# Side-chain replacements in a minibinder against a methyltransferase

The target was a methyltransferase, or possibly one domain of it.

Target sequence: MSTTKTLALWVAYGQNGVVGSIRHAEDGYVVTMAGSDAATGTYPNLASAKGALHSHMAPGSDWPRFQEH

Starting binder sequence: SNPNSSSEDVEAKTTLPLTDDFVKDVEAWLKKLGLTAPKSVLEKAKKALKKGEPFVIPDDANTQYIISSDGEPYVAAFRPLNDGTVEIYILRVN

Predicted complex (target, then binder):
Amino acid sequence: MSTTKTLALWVAYGQNGVVGSIRHAEDGYVVTMAGSDAATGTYPNLASAKGALHSHMAPGSDWPRFQEH
Amino acid sequence: SNPNSSSEDVEAKTTLPLTDDFVKDVEAWLKKLGLTAPKSVLEKAKKALKKGEPFVIPDDANTQYIISSDGEPYVAAFRPLNDGTVEIYILRVN
Repeated sequence: MSTTKTLALWVAYGQNGVVGSIRHAEDGYVVTMAGSDAATGTYPNLASAKGALHSHMAPGSDWPRFQEH
Repeated sequence: SNPNSSSEDVEAKTTLPLTDDFVKDVEAWLKKLGLTAPKSVLEKAKKALKKGEPFVIPDDANTQYIISSDGEPYVAAFRPLNDGTVEIYILRVN
């Protein structure tokens, strides 16, 4: 973990609760899926992070609701 | 209002079959939206999708964006479904 500063946080909600989060760190937007300790990846902007988060949900899942914390 | 709601995030959505013509079909769909993606990046997406993996354009800081005729950047997110099709979401960057 090369950065410790969090500039912003979004929590993603699916039909059954929290499905993941996006953390705006100094080196980009870090996506973590619920139930995983390891980040899925780091993306250059919020839109790509949202797309990545949704793409790691179960096939057929609706677009999640993102809420800024 | 909540700026992170699904309707506000998604500019466009489609589902296309994952066939040998997938890249051509994506290019045609993007053209209807006034968007262009680099063909090499679409081929990279196809390769990941054929392995059952999702893909996002751009997938890192060095990957080119999908661009409108006015130069506005967009994101494409690709998710394979269990029926041999791919969901594609277009998102605004700005």

All structures and effects on binding described here were computed rather than measured.

## The binder's sheet and the target's helix

Introducing V56H into the starting design greatly loosened its predicted grip. Val56, on the binder's second strand, had rested against the target's Ser48 and Ala52. Histidine kept Ala52 and reached Tyr43 but lost Ser48, and two binder contacts elsewhere disappeared. A bulkier, polar ring probably fitted poorly against these small helix residues.

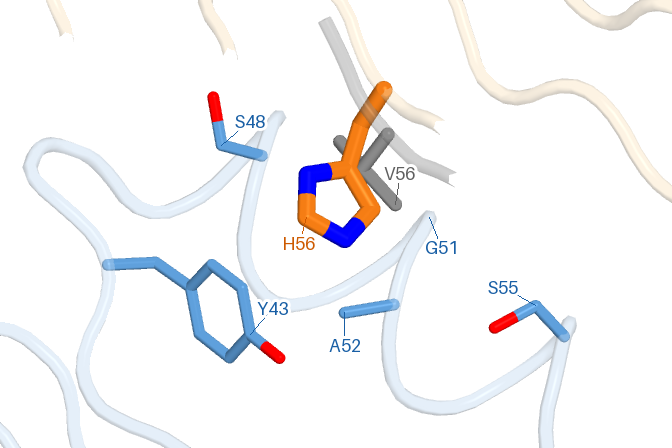
V56H is shown near Tyr43, Ser48 and Ala52, with the old side chain gray, the new one orange and target residues blue. Each close-up shows one of several predicted models, with close polar atoms joined by dashes; the text goes by what most predictions agree on, which may be fewer bonds.

With D59V, predicted binding went down. This binder loop residue only grazed the target, at Thr42 and Tyr43 as aspartate and at Tyr43 alone as valine. Such faint contacts did not explain the decline.

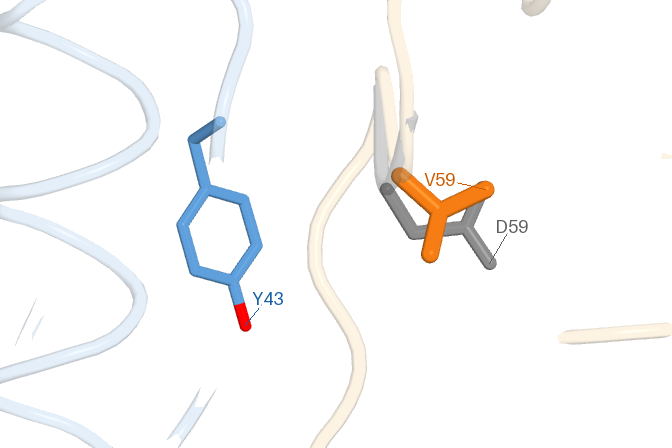
D59V is shown beside the target's Tyr43.

V75N made modelled binding much weaker. Val75, on the binder's fourth strand, had packed against the target's Ala47 and Ser48. Asparagine retained Ala47 and formed hydrogen bonds to Asn45 and the Ser48 backbone, but binder Pro54 parted from target His56, and binder Asn82 from target Pro59. The new bonds apparently could not compensate for losing valine's compact, branched shape.

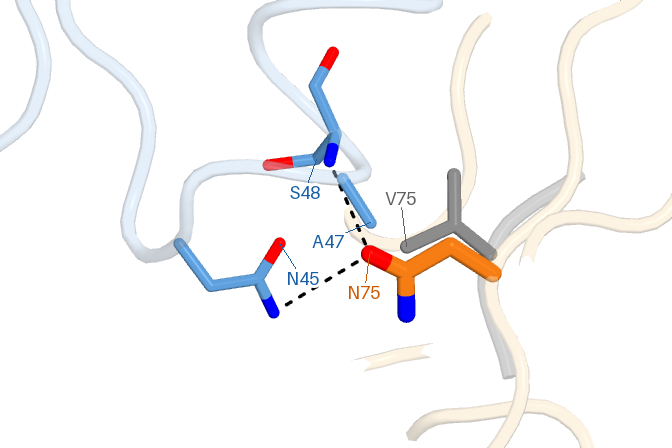
V75N is shown with the target's Asn45, Ala47 and Ser48.

The R92Y candidate was predicted to bind less well than the current lead, still the starting design. Both side chains, on the binder's fifth strand, only brushed the target's Ala47. Binder Pro54 again lost target His56, so the effect may have been indirect.

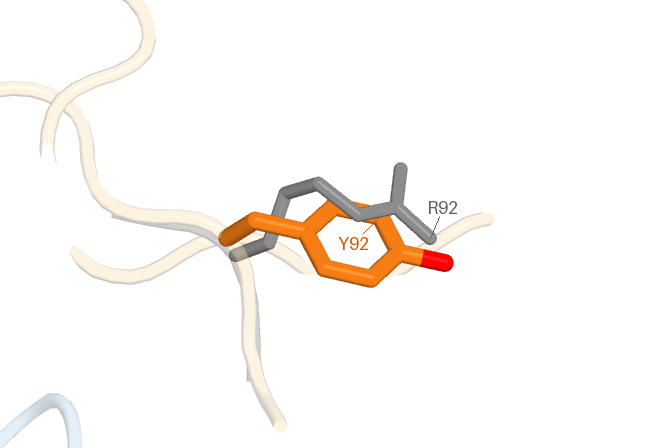
R92Y is shown with no target residue close enough to draw.

Y89R gave what was probably a much poorer binder. Also on the fifth strand, arginine lay against the target's His54 and Trp63 just as tyrosine had, so the contacts alone offered no explanation. A positive charge may have been unwelcome near the binder's own Arg79, which also engaged His54.

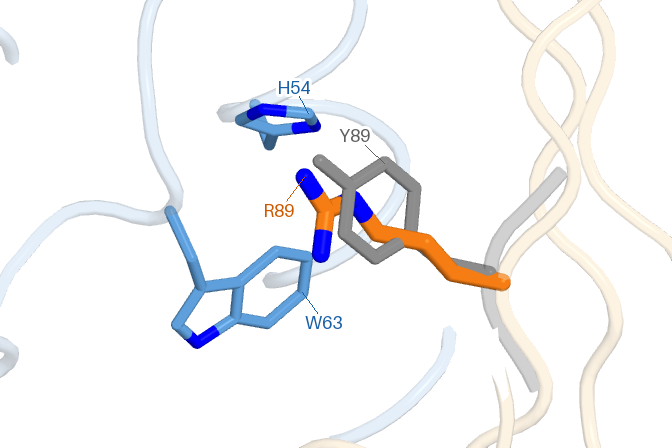
Y89R is shown with the target's His54 and Trp63.

According to the model, binding moved upward after V75T, and this candidate became the current lead. Threonine preserved the packing on the target's Ala47 and Ser48, while binder Val56 gained a contact with target Tyr43. Unlike asparagine, threonine has valine's branched shape, which suggested that this site accepted polarity provided the shape was retained.

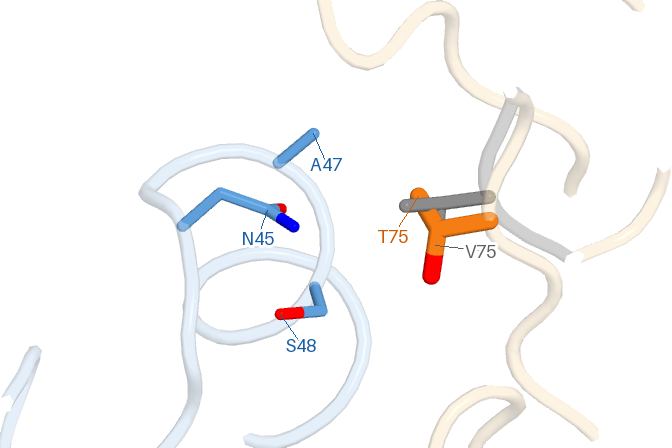
V75T is shown with the target's Asn45, Ala47 and Ser48.

## Around the far end of the helix and the flanking loops

Adding E87Q to the current lead sharply loosened its predicted hold. Either residue, on the fifth strand, made only glancing contact with the target's His54. Binder Leu91 gained target Lys50, but binder Ser6, Pro54 and Val56 lost Trp63, His56 and Tyr43, respectively. The negative charge may have helped to organize nearby binder side chains, although the contacts did not establish this.

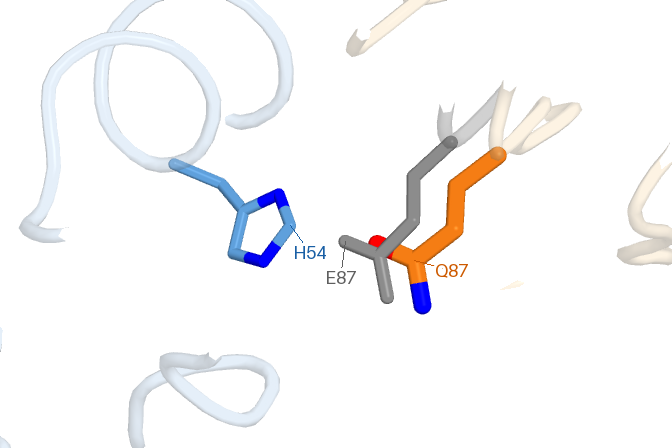
E87Q is shown beside the target's His54.

When L81N was made, predicted binding went up, and the replacement joined V75T in the current lead. Leucine, on the fourth strand, had packed on the target's Pro59, whereas asparagine only skimmed Pro59 and Gly60. Binder Asn82 also lost Pro59. However, binder Arg79 gained a hydrogen bond to the target's His54 backbone and packing on Pro59 and Ser61. The polar replacement plausibly let this arginine settle closer to the target loop.

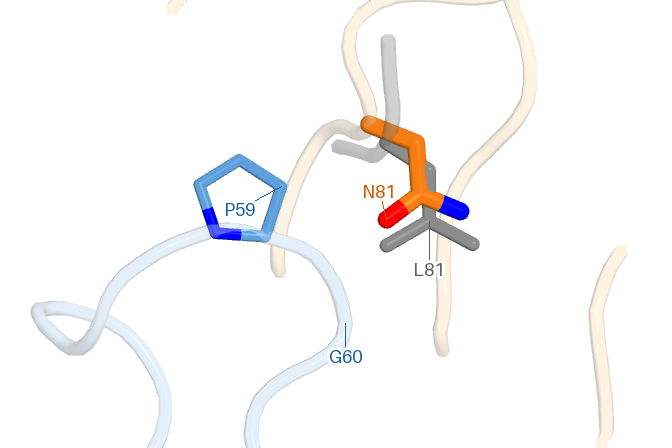
L81N is shown with the target's Pro59 and Gly60.

P58L made computed binding far weaker. The binder's loop proline had rested on target Pro44, and leucine touched Tyr43 as well. Meanwhile, binder Pro54 lost target His56, Thr75 lost Ser48, and Arg79 lost its packing on Pro59. Proline's rigidity may have held the loop in a shape that seated the wider interface.

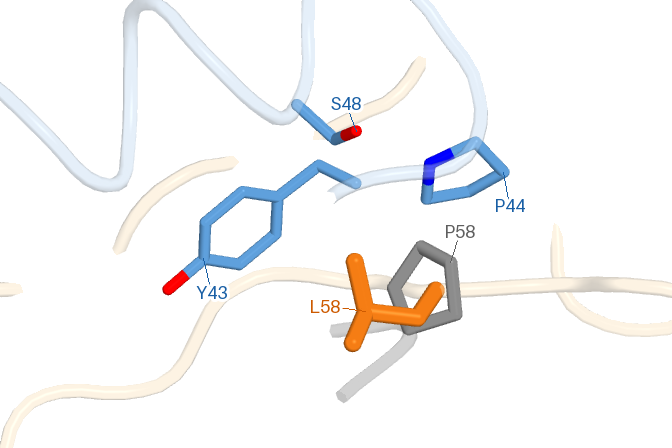
P58L is shown with the target's Tyr43, Pro44 and Ser48.

The Y89N candidate was expected to bind better than the current lead and took its place, retaining V75T and L81N. Asparagine gave up tyrosine's packing on the target's His54 but kept Trp63. Since arginine had kept both contacts and fared badly, a small, neutral residue seemed to suit this position, perhaps by leaving room around His54.

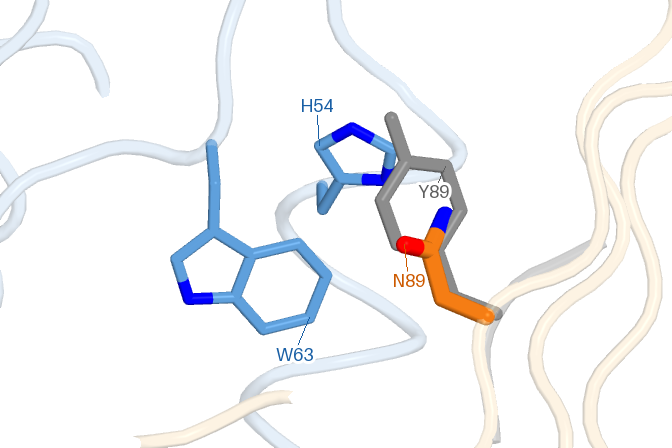
Y89N is shown with the target's His54 and Trp63.

F78Y yielded a probably weaker binder. Both rings, on the fourth strand, scarcely reached the target's Ser55. Binder Thr75 gained a hydrogen bond to target Ser48, which did not account for the decline. The added hydroxyl may instead have disturbed the binder's own packing.

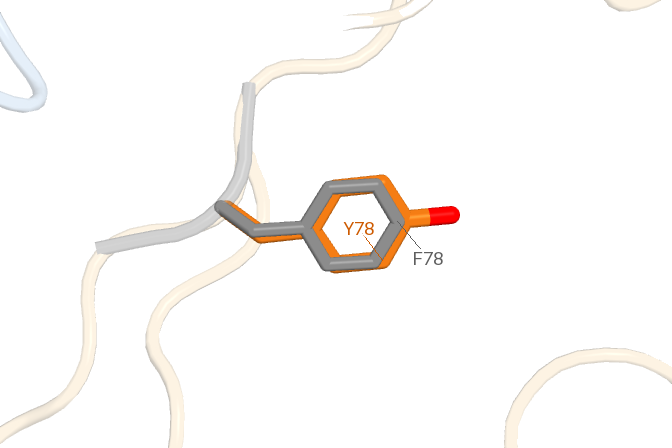
F78Y is shown with no target residue near enough to draw.

## The Trp63 patch and the edges of the interface

In the model, D9E moved binding neither up nor down appreciably, and it was not retained. In the binder's N-terminal loop, glutamate reproduced aspartate's salt bridge to the target's Lys50, its hydrogen bond to Trp63 and its packing on both. The loop apparently accommodated either length of acidic side chain.

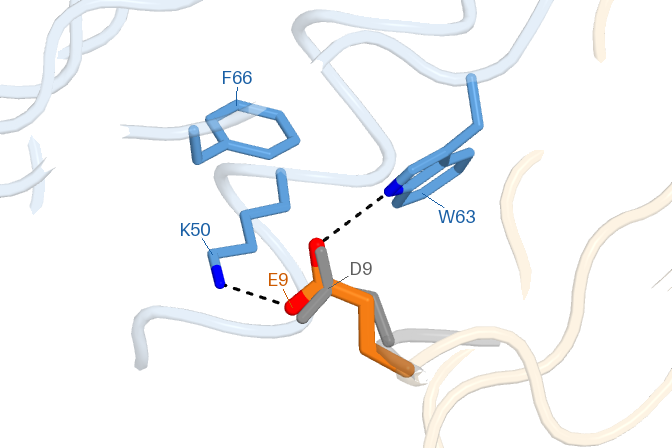
D9E is shown with the target's Lys50, Trp63 and Phe66.

Placing A61L in the current lead left its predicted grip essentially unchanged. Alanine, in a binder loop, had just grazed the target's Pro44, while leucine packed on both Tyr43 and Pro44. Extra nonpolar contact at this edge brought no evident benefit, and alanine stayed.

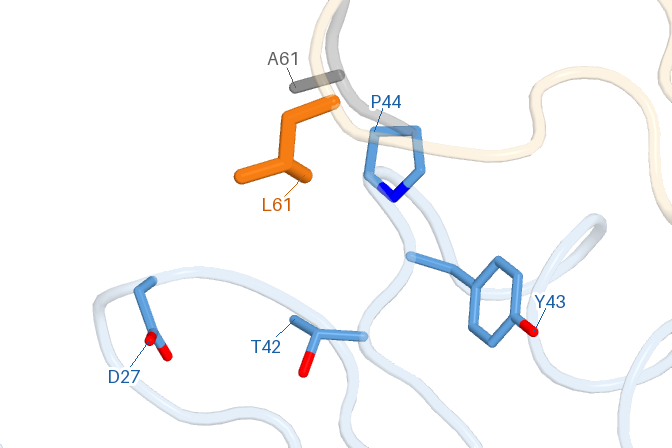
A61L is shown with the target's Asp27, Thr42, Tyr43 and Pro44.

With L91W, predicted binding fell steeply. Leu91, on the fifth strand, had packed against the target's Ala47 and Trp63. Tryptophan kept both and added Gly51, and binder Pro58 gained target Ser48. Yet binder Asp9 lost its packing and salt bridge with Lys50 and its hydrogen bond to Trp63. The large indole probably crowded the aspartate out of position.

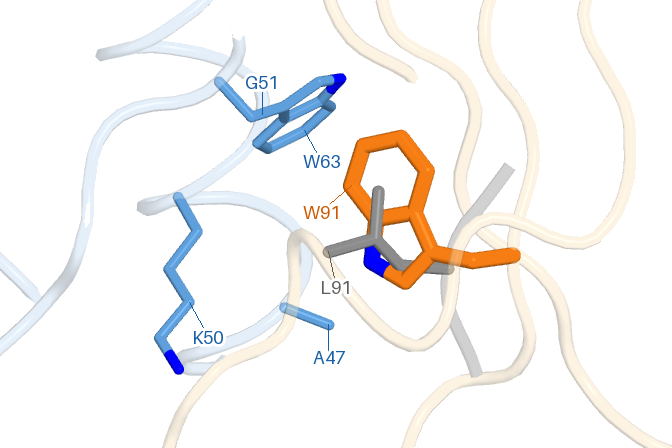
L91W is shown with the target's Ala47, Lys50, Gly51 and Trp63.

R92M made little difference to modelled binding and was set aside. Like arginine and tyrosine, methionine was only in marginal contact with the target's Ala47. The positive charge therefore seemed dispensable, and the earlier penalty may have reflected tyrosine's rigid ring in place of a flexible chain.

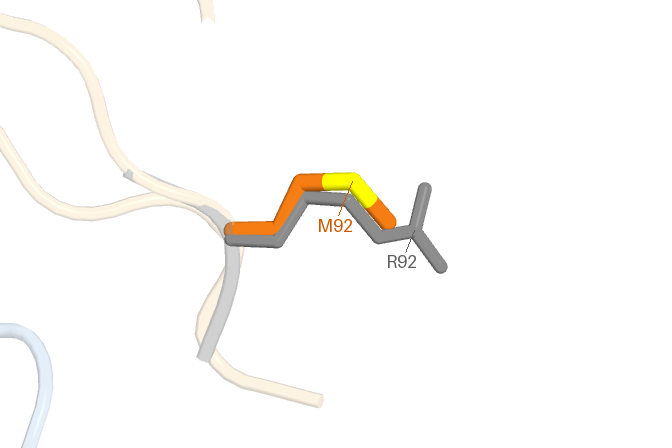
R92M is shown with no target residue within drawing range.

The D9A candidate was predicted to bind more weakly than the current lead. Alanine made no lasting contact with the target, forfeiting the interactions with Lys50 and Trp63. Together with the tolerance of glutamate, this suggested that the site called for a carboxylate.

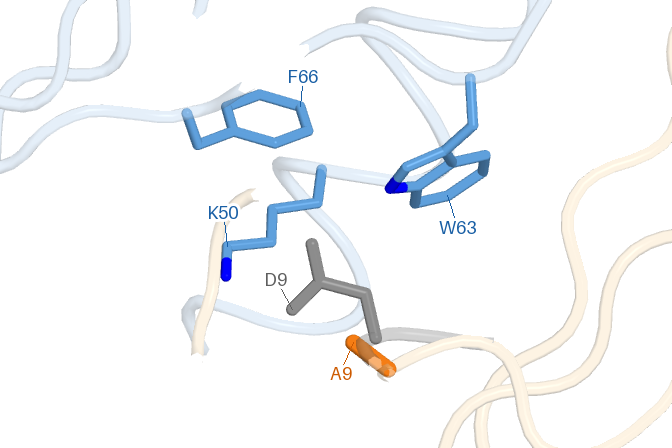
D9A is shown with the target's Lys50, Trp63 and Phe66.

D60I was probably a neutral change and was not carried forward. The binder's loop aspartate had lightly touched target Pro44. Isoleucine packed on Thr42 and Tyr43, and binder Ser6 picked up a contact with target Trp63. As with A61L, more hydrophobic surface at this edge did not translate into a predicted gain.

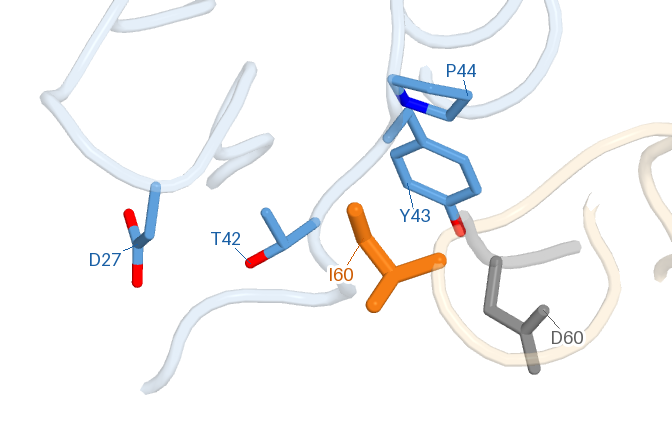
D60I is shown with the target's Asp27, Thr42, Tyr43 and Pro44.

After S6D, computed binding stayed about level, and the current lead kept its serine. Neither residue at this N-terminal binder position held a persistent target contact, so the added charge presumably remained in solvent.

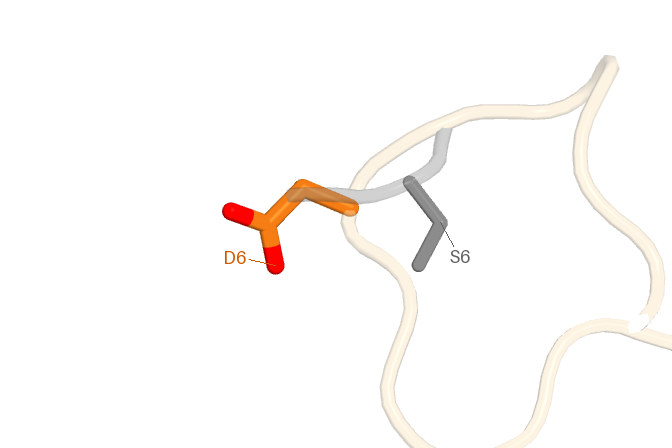
S6D is shown with no target residue close enough to include.

## What the predictions favored

The best design carried V75T, L81N and Y89N. It was predicted to bind far better than the starting design, with a confidently modelled interface.

Final binder sequence: SNPNSSSEDVEAKTTLPLTDDFVKDVEAWLKKLGLTAPKSVLEKAKKALKKGEPFVIPDDANTQYIISSDGEPYTAAFRPNNDGTVEINILRVN

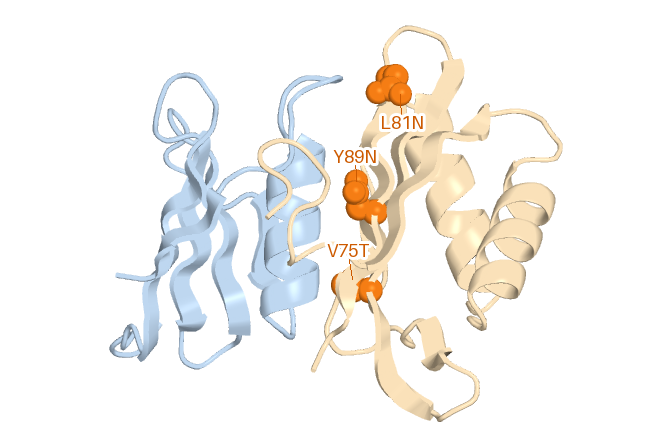
The final complex is shown with the target pale blue, the binder pale orange and the side chains that differ from the start as orange spheres.

Against the target's Ala47, Ser48, Gly51 and Ala52, the predictions favored compact side chains: valine at binder position 56 and the similarly branched threonine at 75, alongside the untested Ala77. Around the target's Lys50 and Trp63, they favored an acidic residue at binder position 9 and leucine over tryptophan at 91. Binder Arg79, never itself replaced, hydrogen bonded to target His54 and the following loop. Nearby, the model preferred small, neutral, polar residues at binder positions 81 and 89. It also favored keeping the binder's Pro58, Asp59, Phe78 and Glu87, although the last three made little direct contact.

The predictions argued against bulky rings at binder positions 56, 91 and 92, asparagine at 75, arginine at 89 and removal of the acid at 9. Added hydrophobic contact near the target's Tyr43 and Pro44 brought no computed advantage. Overall, the model favored side chains that fitted the target's helix and left the polar interactions of binder Asp9 and Arg79 intact.